# An antibody Fv against a DUF7736 domain-containing protein

The target is a DUF7736 domain-containing protein, possibly a single domain of it: MTKLNQQQCIILTGFTGILHGEFEWFHTDLETRLGREVQTSELGYPEFMEQCKALYEEDFNALMPD

The starting Fv, numbered sequentially along its heavy (HC) and light (LC) chains: VH: EVQLQESGPGLVQPSQSLSITCTVSGFSLNKLGVHWVRQSPGKGLEWLGVIGAGGIPNYNAAFISRLSISKDNSKSQVFFKMNSLQTNDTAIYFCVRFEYGPKRFDYWGQGTLVTVSA VL: DVLMTQTPLSLPVSLGDQASISCRSSQTLLNDFGKSSLEWYLQKPGQSPKLLIYKASNRASGVPDRFSGSGSGTDFTLKISRVEAADLGVYYCFQSLGQPMTFGGGTKLEIK

Folding the sequences together gives this model.
Amino acid sequence: MTKLNQQQCIILTGFTGILHGEFEWFHTDLETRLGREVQTSELGYPEFMEQCKALYEEDFNALMPD
Amino acid sequence: EVQLQESGPGLVQPSQSLSITCTVSGFSLNKLGVHWVRQSPGKGLEWLGVIGAGGIPNYNAAFISRLSISKDNSKSQVFFKMNSLQTNDTAIYFCVRFEYGPKRFDYWGQGTLVTVSA
Amino acid sequence: DVLMTQTPLSLPVSLGDQASISCRSSQTLLNDFGKSSLEWYLQKPGQSPKLLIYKASNRASGVPDRFSGSGSGTDFTLKISRVEAADLGVYYCFQSLGQPMTFGGGTKLEIK
């Protein structure tokens, strides 16, 4: 049984809204995708989290079986 | 080796548009965003905007009405377009890699001088 | 916009002196993680800026330990313990917390 790697954890966190792995991994990746710093208080807004889901959706779908 | 290289027109007449292409190598545009910064004698260093790794641009509000940033990941190119140039837009324009974490603006292009003159 | 104010504008020194450069922001740069989103860059004549210090106090890779950053929130200092000829140029502070991201006006370190 193989554990999820860091990139897989980041993608799952962004798409599902449920933390997988370390929060700092996800947070740094999100900032990189958006091109700006992201405060943790923004993550408390459902509209922002829906934007995160959309941002990670393509990578999430690429993890899924064919 | 990470490199960024700007290619622009050099001389632009007032009211015309500026187009600069940033060609990158040594990293993927779907992994890291590219920022645009200019440097002029009157205003020093100014951040103009970014296109994030996810393809979302963000602009300095002072430029948002005339600035467009886009990219083509497969060509490793970022496209900078600014409309309605005036003489105070004369500057060296840089494309710059930014990585959240210890690297920040760790790799800058060499810059391209754009002179706006009649 | 977050205004970044550097002092002094020009800093003449002799080689071997200590140099100290101040940067003040109009708004706190402290993020929710207790880190200040403040960087220091050096631009040598004819070159692009080069990162020296990130998040106020961390030296970038390859930067000598004679460079040190300190401060938090709105007040920041860059110190150079023994100025060498290679250190001459213009120093900029930079903030990435607020949009737009903004630079300080620069401090020219030069031989007196």

Every structure and binding effect here comes from a computer model, and none has been measured.

## The heavy-chain loops

We begin with HC Y100W in CDR-H3. The starting design, our reference, has no reliable pose, so we cannot say what the tyrosine touches. Against the target, this substitution makes for a binder predicted to be about the same. The tryptophan lies against target Glu31, Thr32 and Gly35, with a backbone hydrogen bond to Thr32, but these contacts bring no clear gain. We keep the tyrosine.

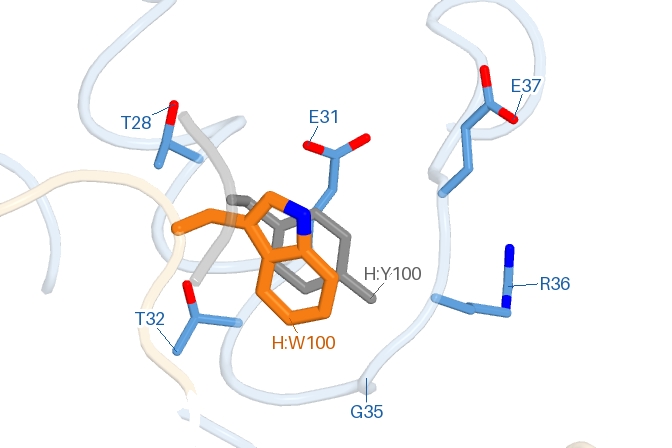
HC Y100W near target Glu31, Thr32 and Gly35, with the old side chain gray, the new one orange and target residues blue. The close-ups each come from a single predicted structure, whose polar contacts are dashed; the text counts only contacts that most of the models share.

Next comes HC L32F + HC G52T, in CDR-H1 and CDR-H2, again with no dependable contacts for the old residues. There is reason to expect much stronger binding. HC Phe32 packs against target Thr32, and HC Thr52 against target Leu34. Together they may give the loops enough surface to settle on one site, though we cannot divide the credit. This becomes the reference.

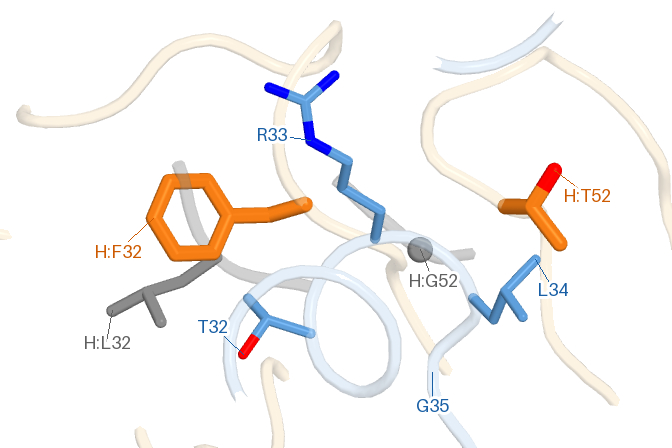
HC L32F + HC G52T beside target Thr32, Arg33 and Leu34.

Now take HC K31I + LC F33D. The lysine sits near the like-charged target Arg33, while the phenylalanine, in CDR-L1, rests on target His27 and Thr40. Should the binder carry this pair, its predicted affinity falls sharply. The isoleucine only grazes the target, and the aspartate holds no lasting contact. Losing the ring's packing plausibly outweighs any relief from repulsion, and we discard both.

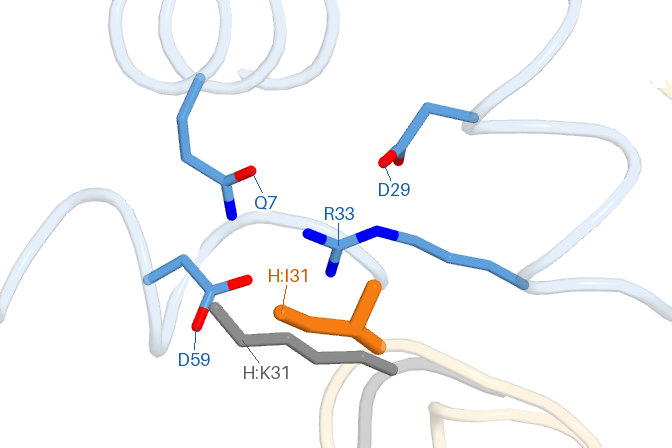
HC K31I near target Asp29, Arg33 and Asp59.

In HC T52I + HC G54D, the threonine starts against target Leu34 and the glycine just brushes target Leu55. The pair makes for a worse binder in the model. The isoleucine still meets Leu34 and the aspartate now packs on Leu55, but placing a charge against a greasy side chain may be costly. Neither is kept.

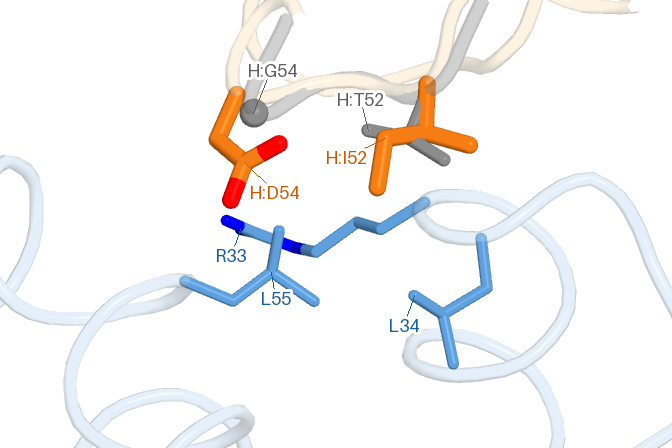
HC T52I + HC G54D with target Leu34 and Leu55.

## CDR-L3 and the loops around it

HC T52I + LC L97P again replaces the threonine on target Leu34, along with a CDR-L3 leucine that skims target Glu37 and Gln39. We expect far weaker binding. The contacts change too little to explain it. Proline may distort the loop, or isoleucine, common to both setbacks, may fit less well than threonine. The reference stands.

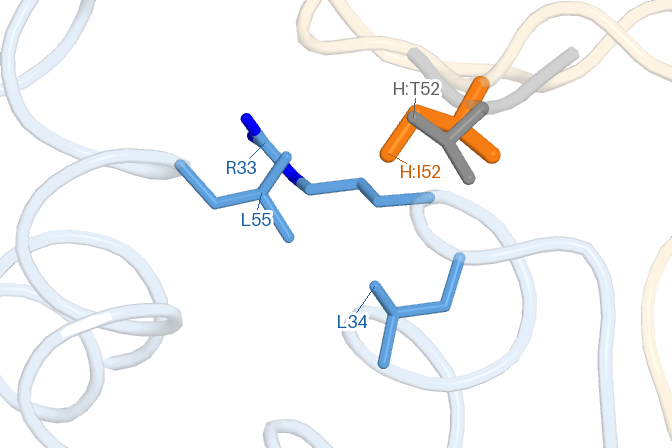
HC T52I beside target Arg33, Leu34 and Leu55.

Consider HC Y100N + LC S96R. The tyrosine now lies across target Glu31, Gly35, Arg36 and Glu37, hydrogen-bonding to the Gly35 backbone, and the serine lightly touches Glu37. With this pair, predicted affinity drops. The arginine packs on Glu37, the asparagine bonds to target Thr28, Glu31 and Thr32, and HC Asn30 gains contacts. Yet both HC position 100 and HC His35 lose their bonds to Gly35, suggesting that this grip matters more. We set the pair aside.

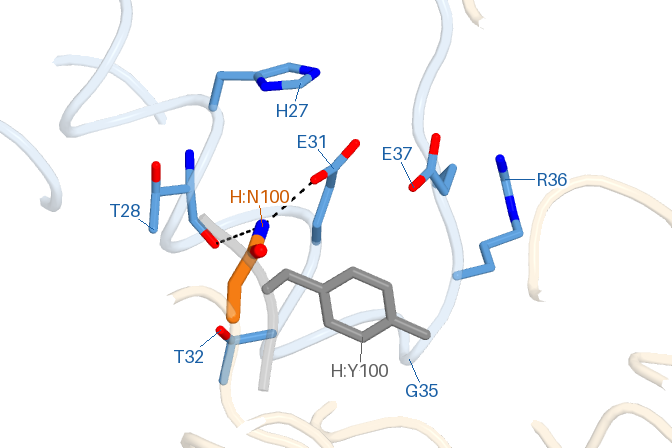
HC Y100N among target Thr28, Glu31, Thr32 and Gly35.

HC K31D + LC L97M reverses the charge next to target Arg33 and replaces the leucine skimming Glu37 and Gln39. The result is a much worse predicted binder. The aspartate forms a salt bridge with Arg33 but also approaches the negative target Asp59, while the methionine scarcely reaches Glu37. On a surface of mixed charge, one repulsion may simply replace another, although that hardly explains so large a loss. Both are dropped.

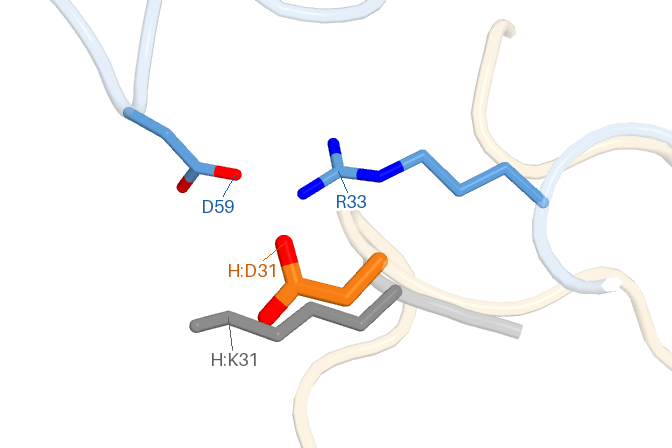
HC K31D with target Arg33 and Asp59.

We turn to HC G54N + LC F33M, replacing the glycine by target Leu55 and the ring on target His27 and Thr40. Here there is reason to expect stronger binding. The asparagine packs on Leu55, the methionine keeps the Thr40 contact, and HC Tyr100 gains packing on target Thr32. A flexible, nonpolar methionine may settle in more easily than a rigid ring, though this design cannot separate the two substitutions. It is our new reference.

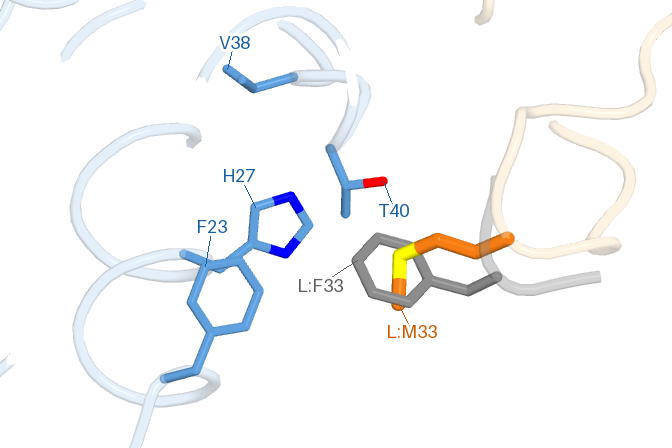
LC F33M near target Phe23, His27, Val38 and Thr40.

LC S96G removes a side chain that only glances off target Glu37. Should the binder carry it, its affinity is predicted to rise. Glycine touches Glu37 just as lightly, but LC Asp32 gains packing on target Thr40, while HC Tyr100 gives up its packing on Thr32. The benefit is probably indirect, with extra room or backbone freedom letting the light chain seat better. We carry it forward.

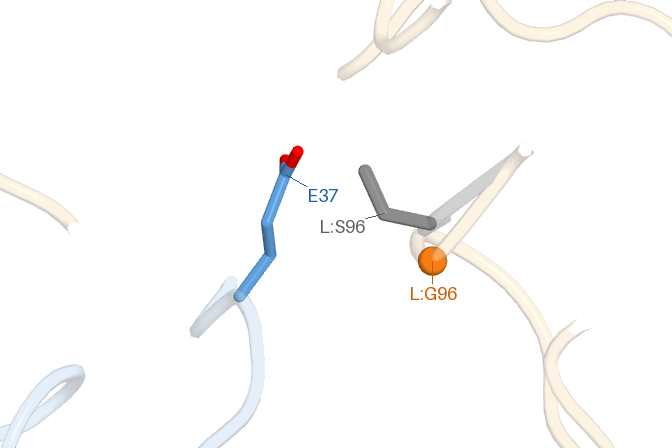
LC S96G beside target Glu37.

In HC Y100W + LC M101E, both old residues pack on target Arg36, and the tyrosine also hydrogen-bonds to the Gly35 and Arg36 backbone. The model makes this a far worse binder. Tryptophan keeps the packing but loses those bonds, and glutamate barely reaches Arg36, forming no salt bridge. Tryptophan was neutral earlier, but in a design with no settled pose to lose, so either substitution could be responsible. We keep neither.

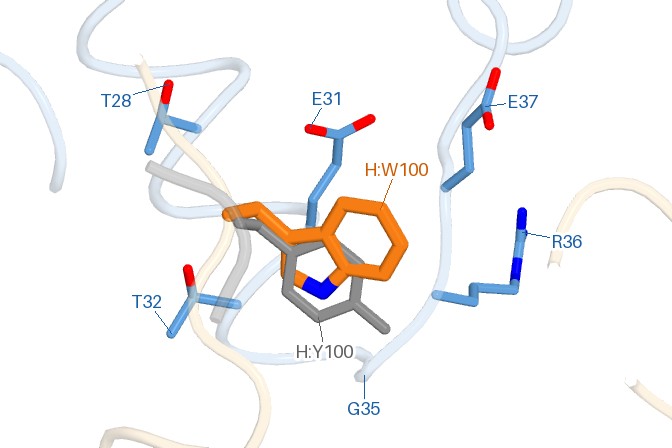
HC Y100W with target Glu31, Thr32, Gly35 and Arg36.

## The charged patches

Next is HC N30G + LC K55Q. The asparagine grazes target Arg33 and Glu58, and the CDR-L2 lysine forms a salt bridge with target Glu37. We expect binding to be neither stronger nor weaker. The glycine only brushes Arg33, the glutamine loses touch with the target, and LC Glu39 ends up near the like-charged Glu37. The bridge appears dispensable, unless the glycine offsets its loss. The reference stays.

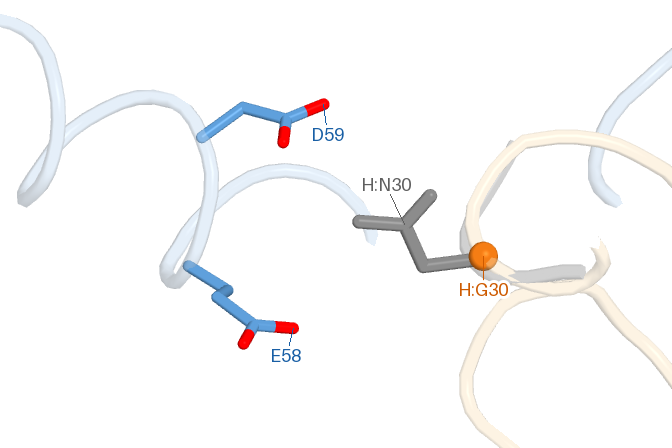
HC N30G near target Glu58 and Asp59.

HC N30R + LC S37R replaces that same lightly engaged asparagine, plus a serine hydrogen-bonded to target Glu37. With both arginines, modelled affinity falls. HC Arg30 forms salt bridges with target Glu58 and Asp59, and LC Arg37 with Glu37, which loses its pairing with LC Lys55. The new bridges may not repay the cost of stripping water from charges and pinning down long side chains. We leave them behind.

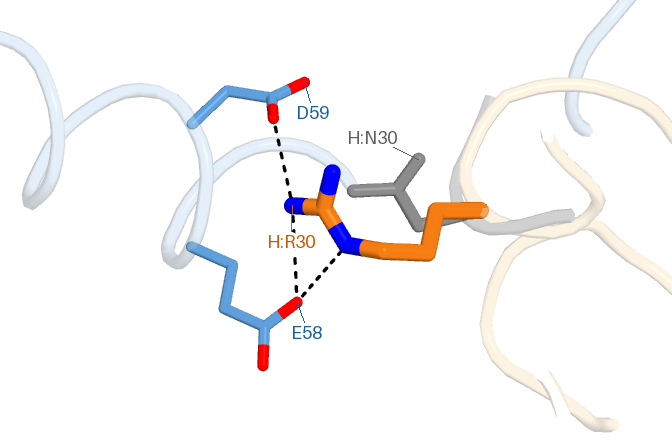
HC N30R with target Glu58 and Asp59.

Then we have HC K31R + HC Y100E. The lysine now touches target Gln7, Thr32, Arg33 and Asp59 only faintly, and the tyrosine holds the Gly35 and Arg36 backbone. This makes for a weaker predicted binder. The arginine packs on Gln7 and pairs with Asp59 but sits near Arg33. The glutamate loses the tyrosine's hydrogen bonds and faces the like-charged target Glu31, a likely penalty. Neither goes forward.

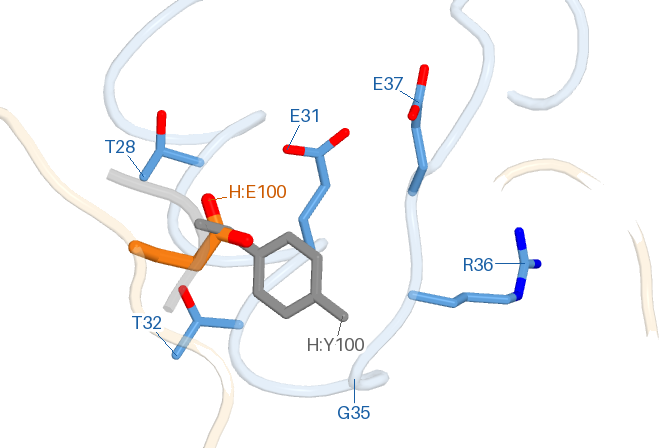
HC Y100E near target Glu31, Thr32, Gly35 and Arg36.

## CDR-H1 against the target helix

In HC G33E + LC N31G, the old glycine makes backbone-to-backbone hydrogen bonds with target Thr32 and Arg33, while the asparagine skims target Glu37 and Gln39. There is reason to expect much weaker binding. The model no longer finds a reliable pose. Such a close backbone approach probably leaves no room for glutamate, though the light-chain substitution may contribute. We reject the pair.

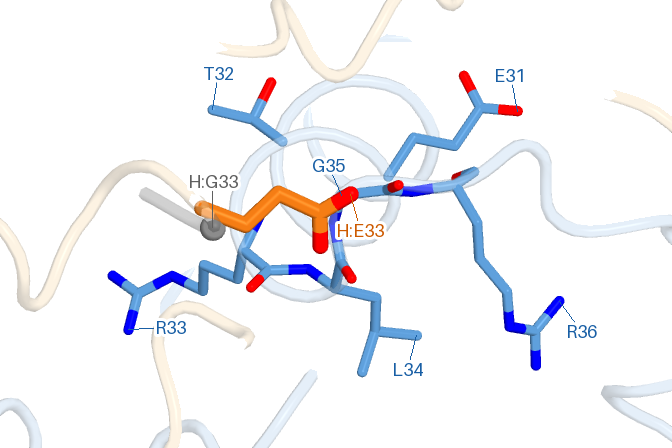
HC G33E, overlaid on the reference pose, beside target Thr32, Arg33 and Leu34.

Next door, HC F32D alone replaces the ring lying on target Thr32. Should the binder carry it, predicted affinity falls steeply. Aspartate still touches Thr32, but HC Tyr100 loses its bond to the target Arg36 backbone and LC Asp32 its packing on target Thr40. The ring seems to brace the wider interface in a way a small charged group cannot, so we retain it.

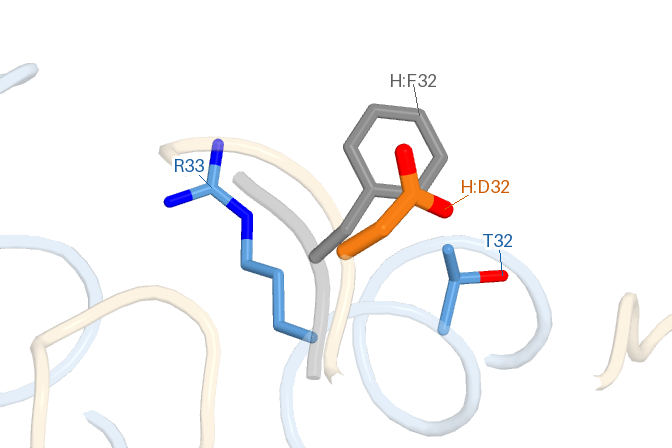
HC F32D with target Thr32 and Arg33.

## Around target Leu55 and Thr40

HC N54R + LC M33K changes the asparagine on target Leu55 and the methionine, which now packs on both target His27 and Thr40. The prediction is a much worse binder. The arginine makes no stable contact, and the lysine trades its packing for a salt bridge with target Glu24. Charge appears a poor replacement for packing here, and the reference holds.

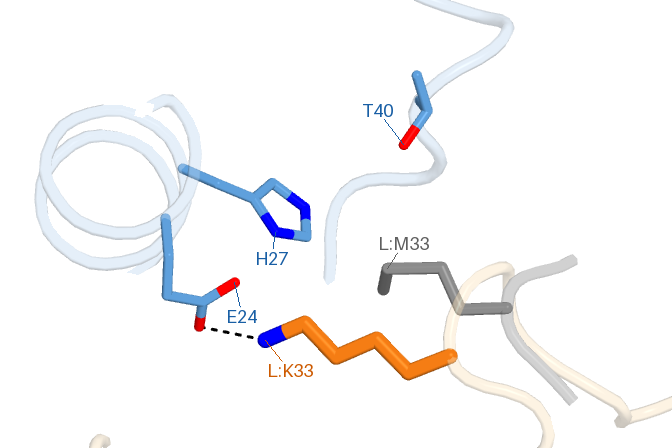
LC M33K near target Glu24, His27 and Thr40.

HC N54G takes away the asparagine's side chain from target Leu55, restoring the original residue. We expect binding to stay about the same. Glycine hardly touches Leu55, so that packing seems to add little, which points to LC F33M as the likelier source of the earlier joint gain. The reference keeps its asparagine.

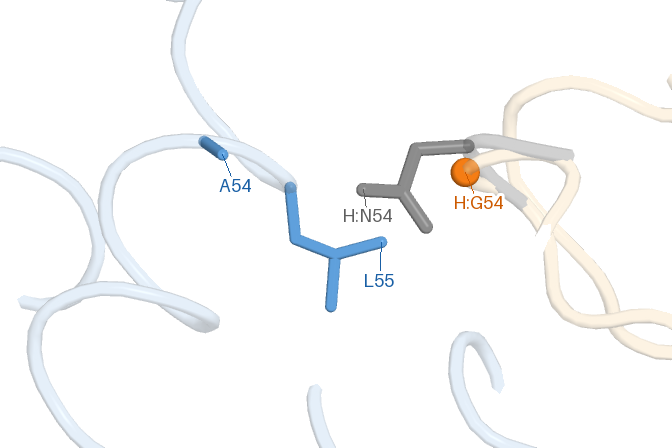
HC N54G beside target Ala54 and Leu55.

Now consider LC D32S + LC G96R. The aspartate hydrogen-bonds along target Gln39, Thr40 and Ser41, and the glycine just touches target Glu37. With this pair, computed affinity declines. Serine keeps bonds to Gln39 and Thr40 but loses Ser41, and arginine barely meets Glu37. LC Met33, Lys55 and Met101 each lose a contact too, suggesting that the light chain is nudged out of place. Neither is adopted.

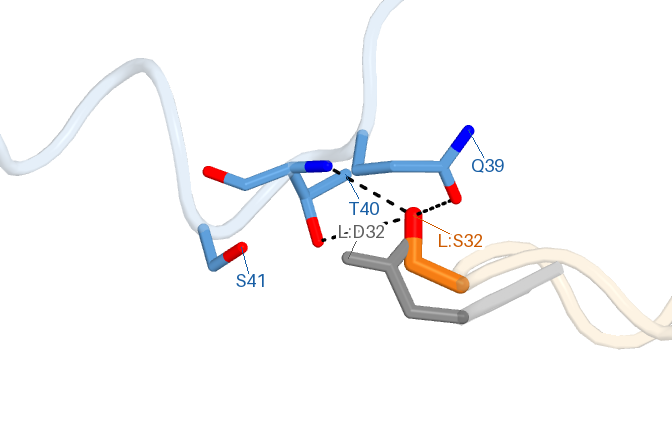
LC D32S with target Gln39, Thr40 and Ser41.

## The interface as a whole

The best design carries HC L32F + HC G52T + HC G54N + LC F33M + LC S96G. It has a confidently modelled interface and is predicted to bind far better than the start.

Its sequence: VH: EVQLQESGPGLVQPSQSLSITCTVSGFSLNKFGVHWVRQSPGKGLEWLGVITANGIPNYNAAFISRLSISKDNSKSQVFFKMNSLQTNDTAIYFCVRFEYGPKRFDYWGQGTLVTVSA VL: DVLMTQTPLSLPVSLGDQASISCRSSQTLLNDMGKSSLEWYLQKPGQSPKLLIYKASNRASGVPDRFSGSGSGTDFTLKISRVEAADLGVYYCFQGLGQPMTFGGGTKLEIK

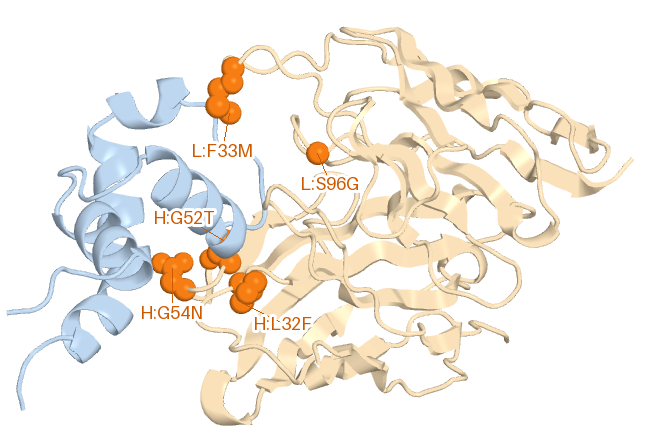
The final complex, with the target pale blue, the binder pale orange and side chains that differ from the start as orange spheres.

So what does this target want? The predictions favor a close fit along its stretch from Glu31 to Ser41. On the heavy chain, that means an aromatic ring at 32 against target Thr32, glycine at 33 for backbone pairing, and a modest threonine at 52 against target Leu34. HC His35 and Tyr100 supply hydrogen bonds to the target loop's backbone, while HC position 54 accepts glycine or asparagine.

On the light chain, they favor aspartate at 32 to bond with target Thr40 and Ser41, nonpolar methionines at 33 and 101 to pack on target Thr40 and Arg36, and glycine at 96.

They disfavor replacing packing residues with charges, enlarging the two glycines at HC 33 and LC 96, and chasing salt bridges, since every substitution that made a new one belonged to a design predicted to bind worse. Most substitutions came in pairs, so the firmest single-position evidence is for phenylalanine over aspartate at HC 32 and glycine over serine at LC 96.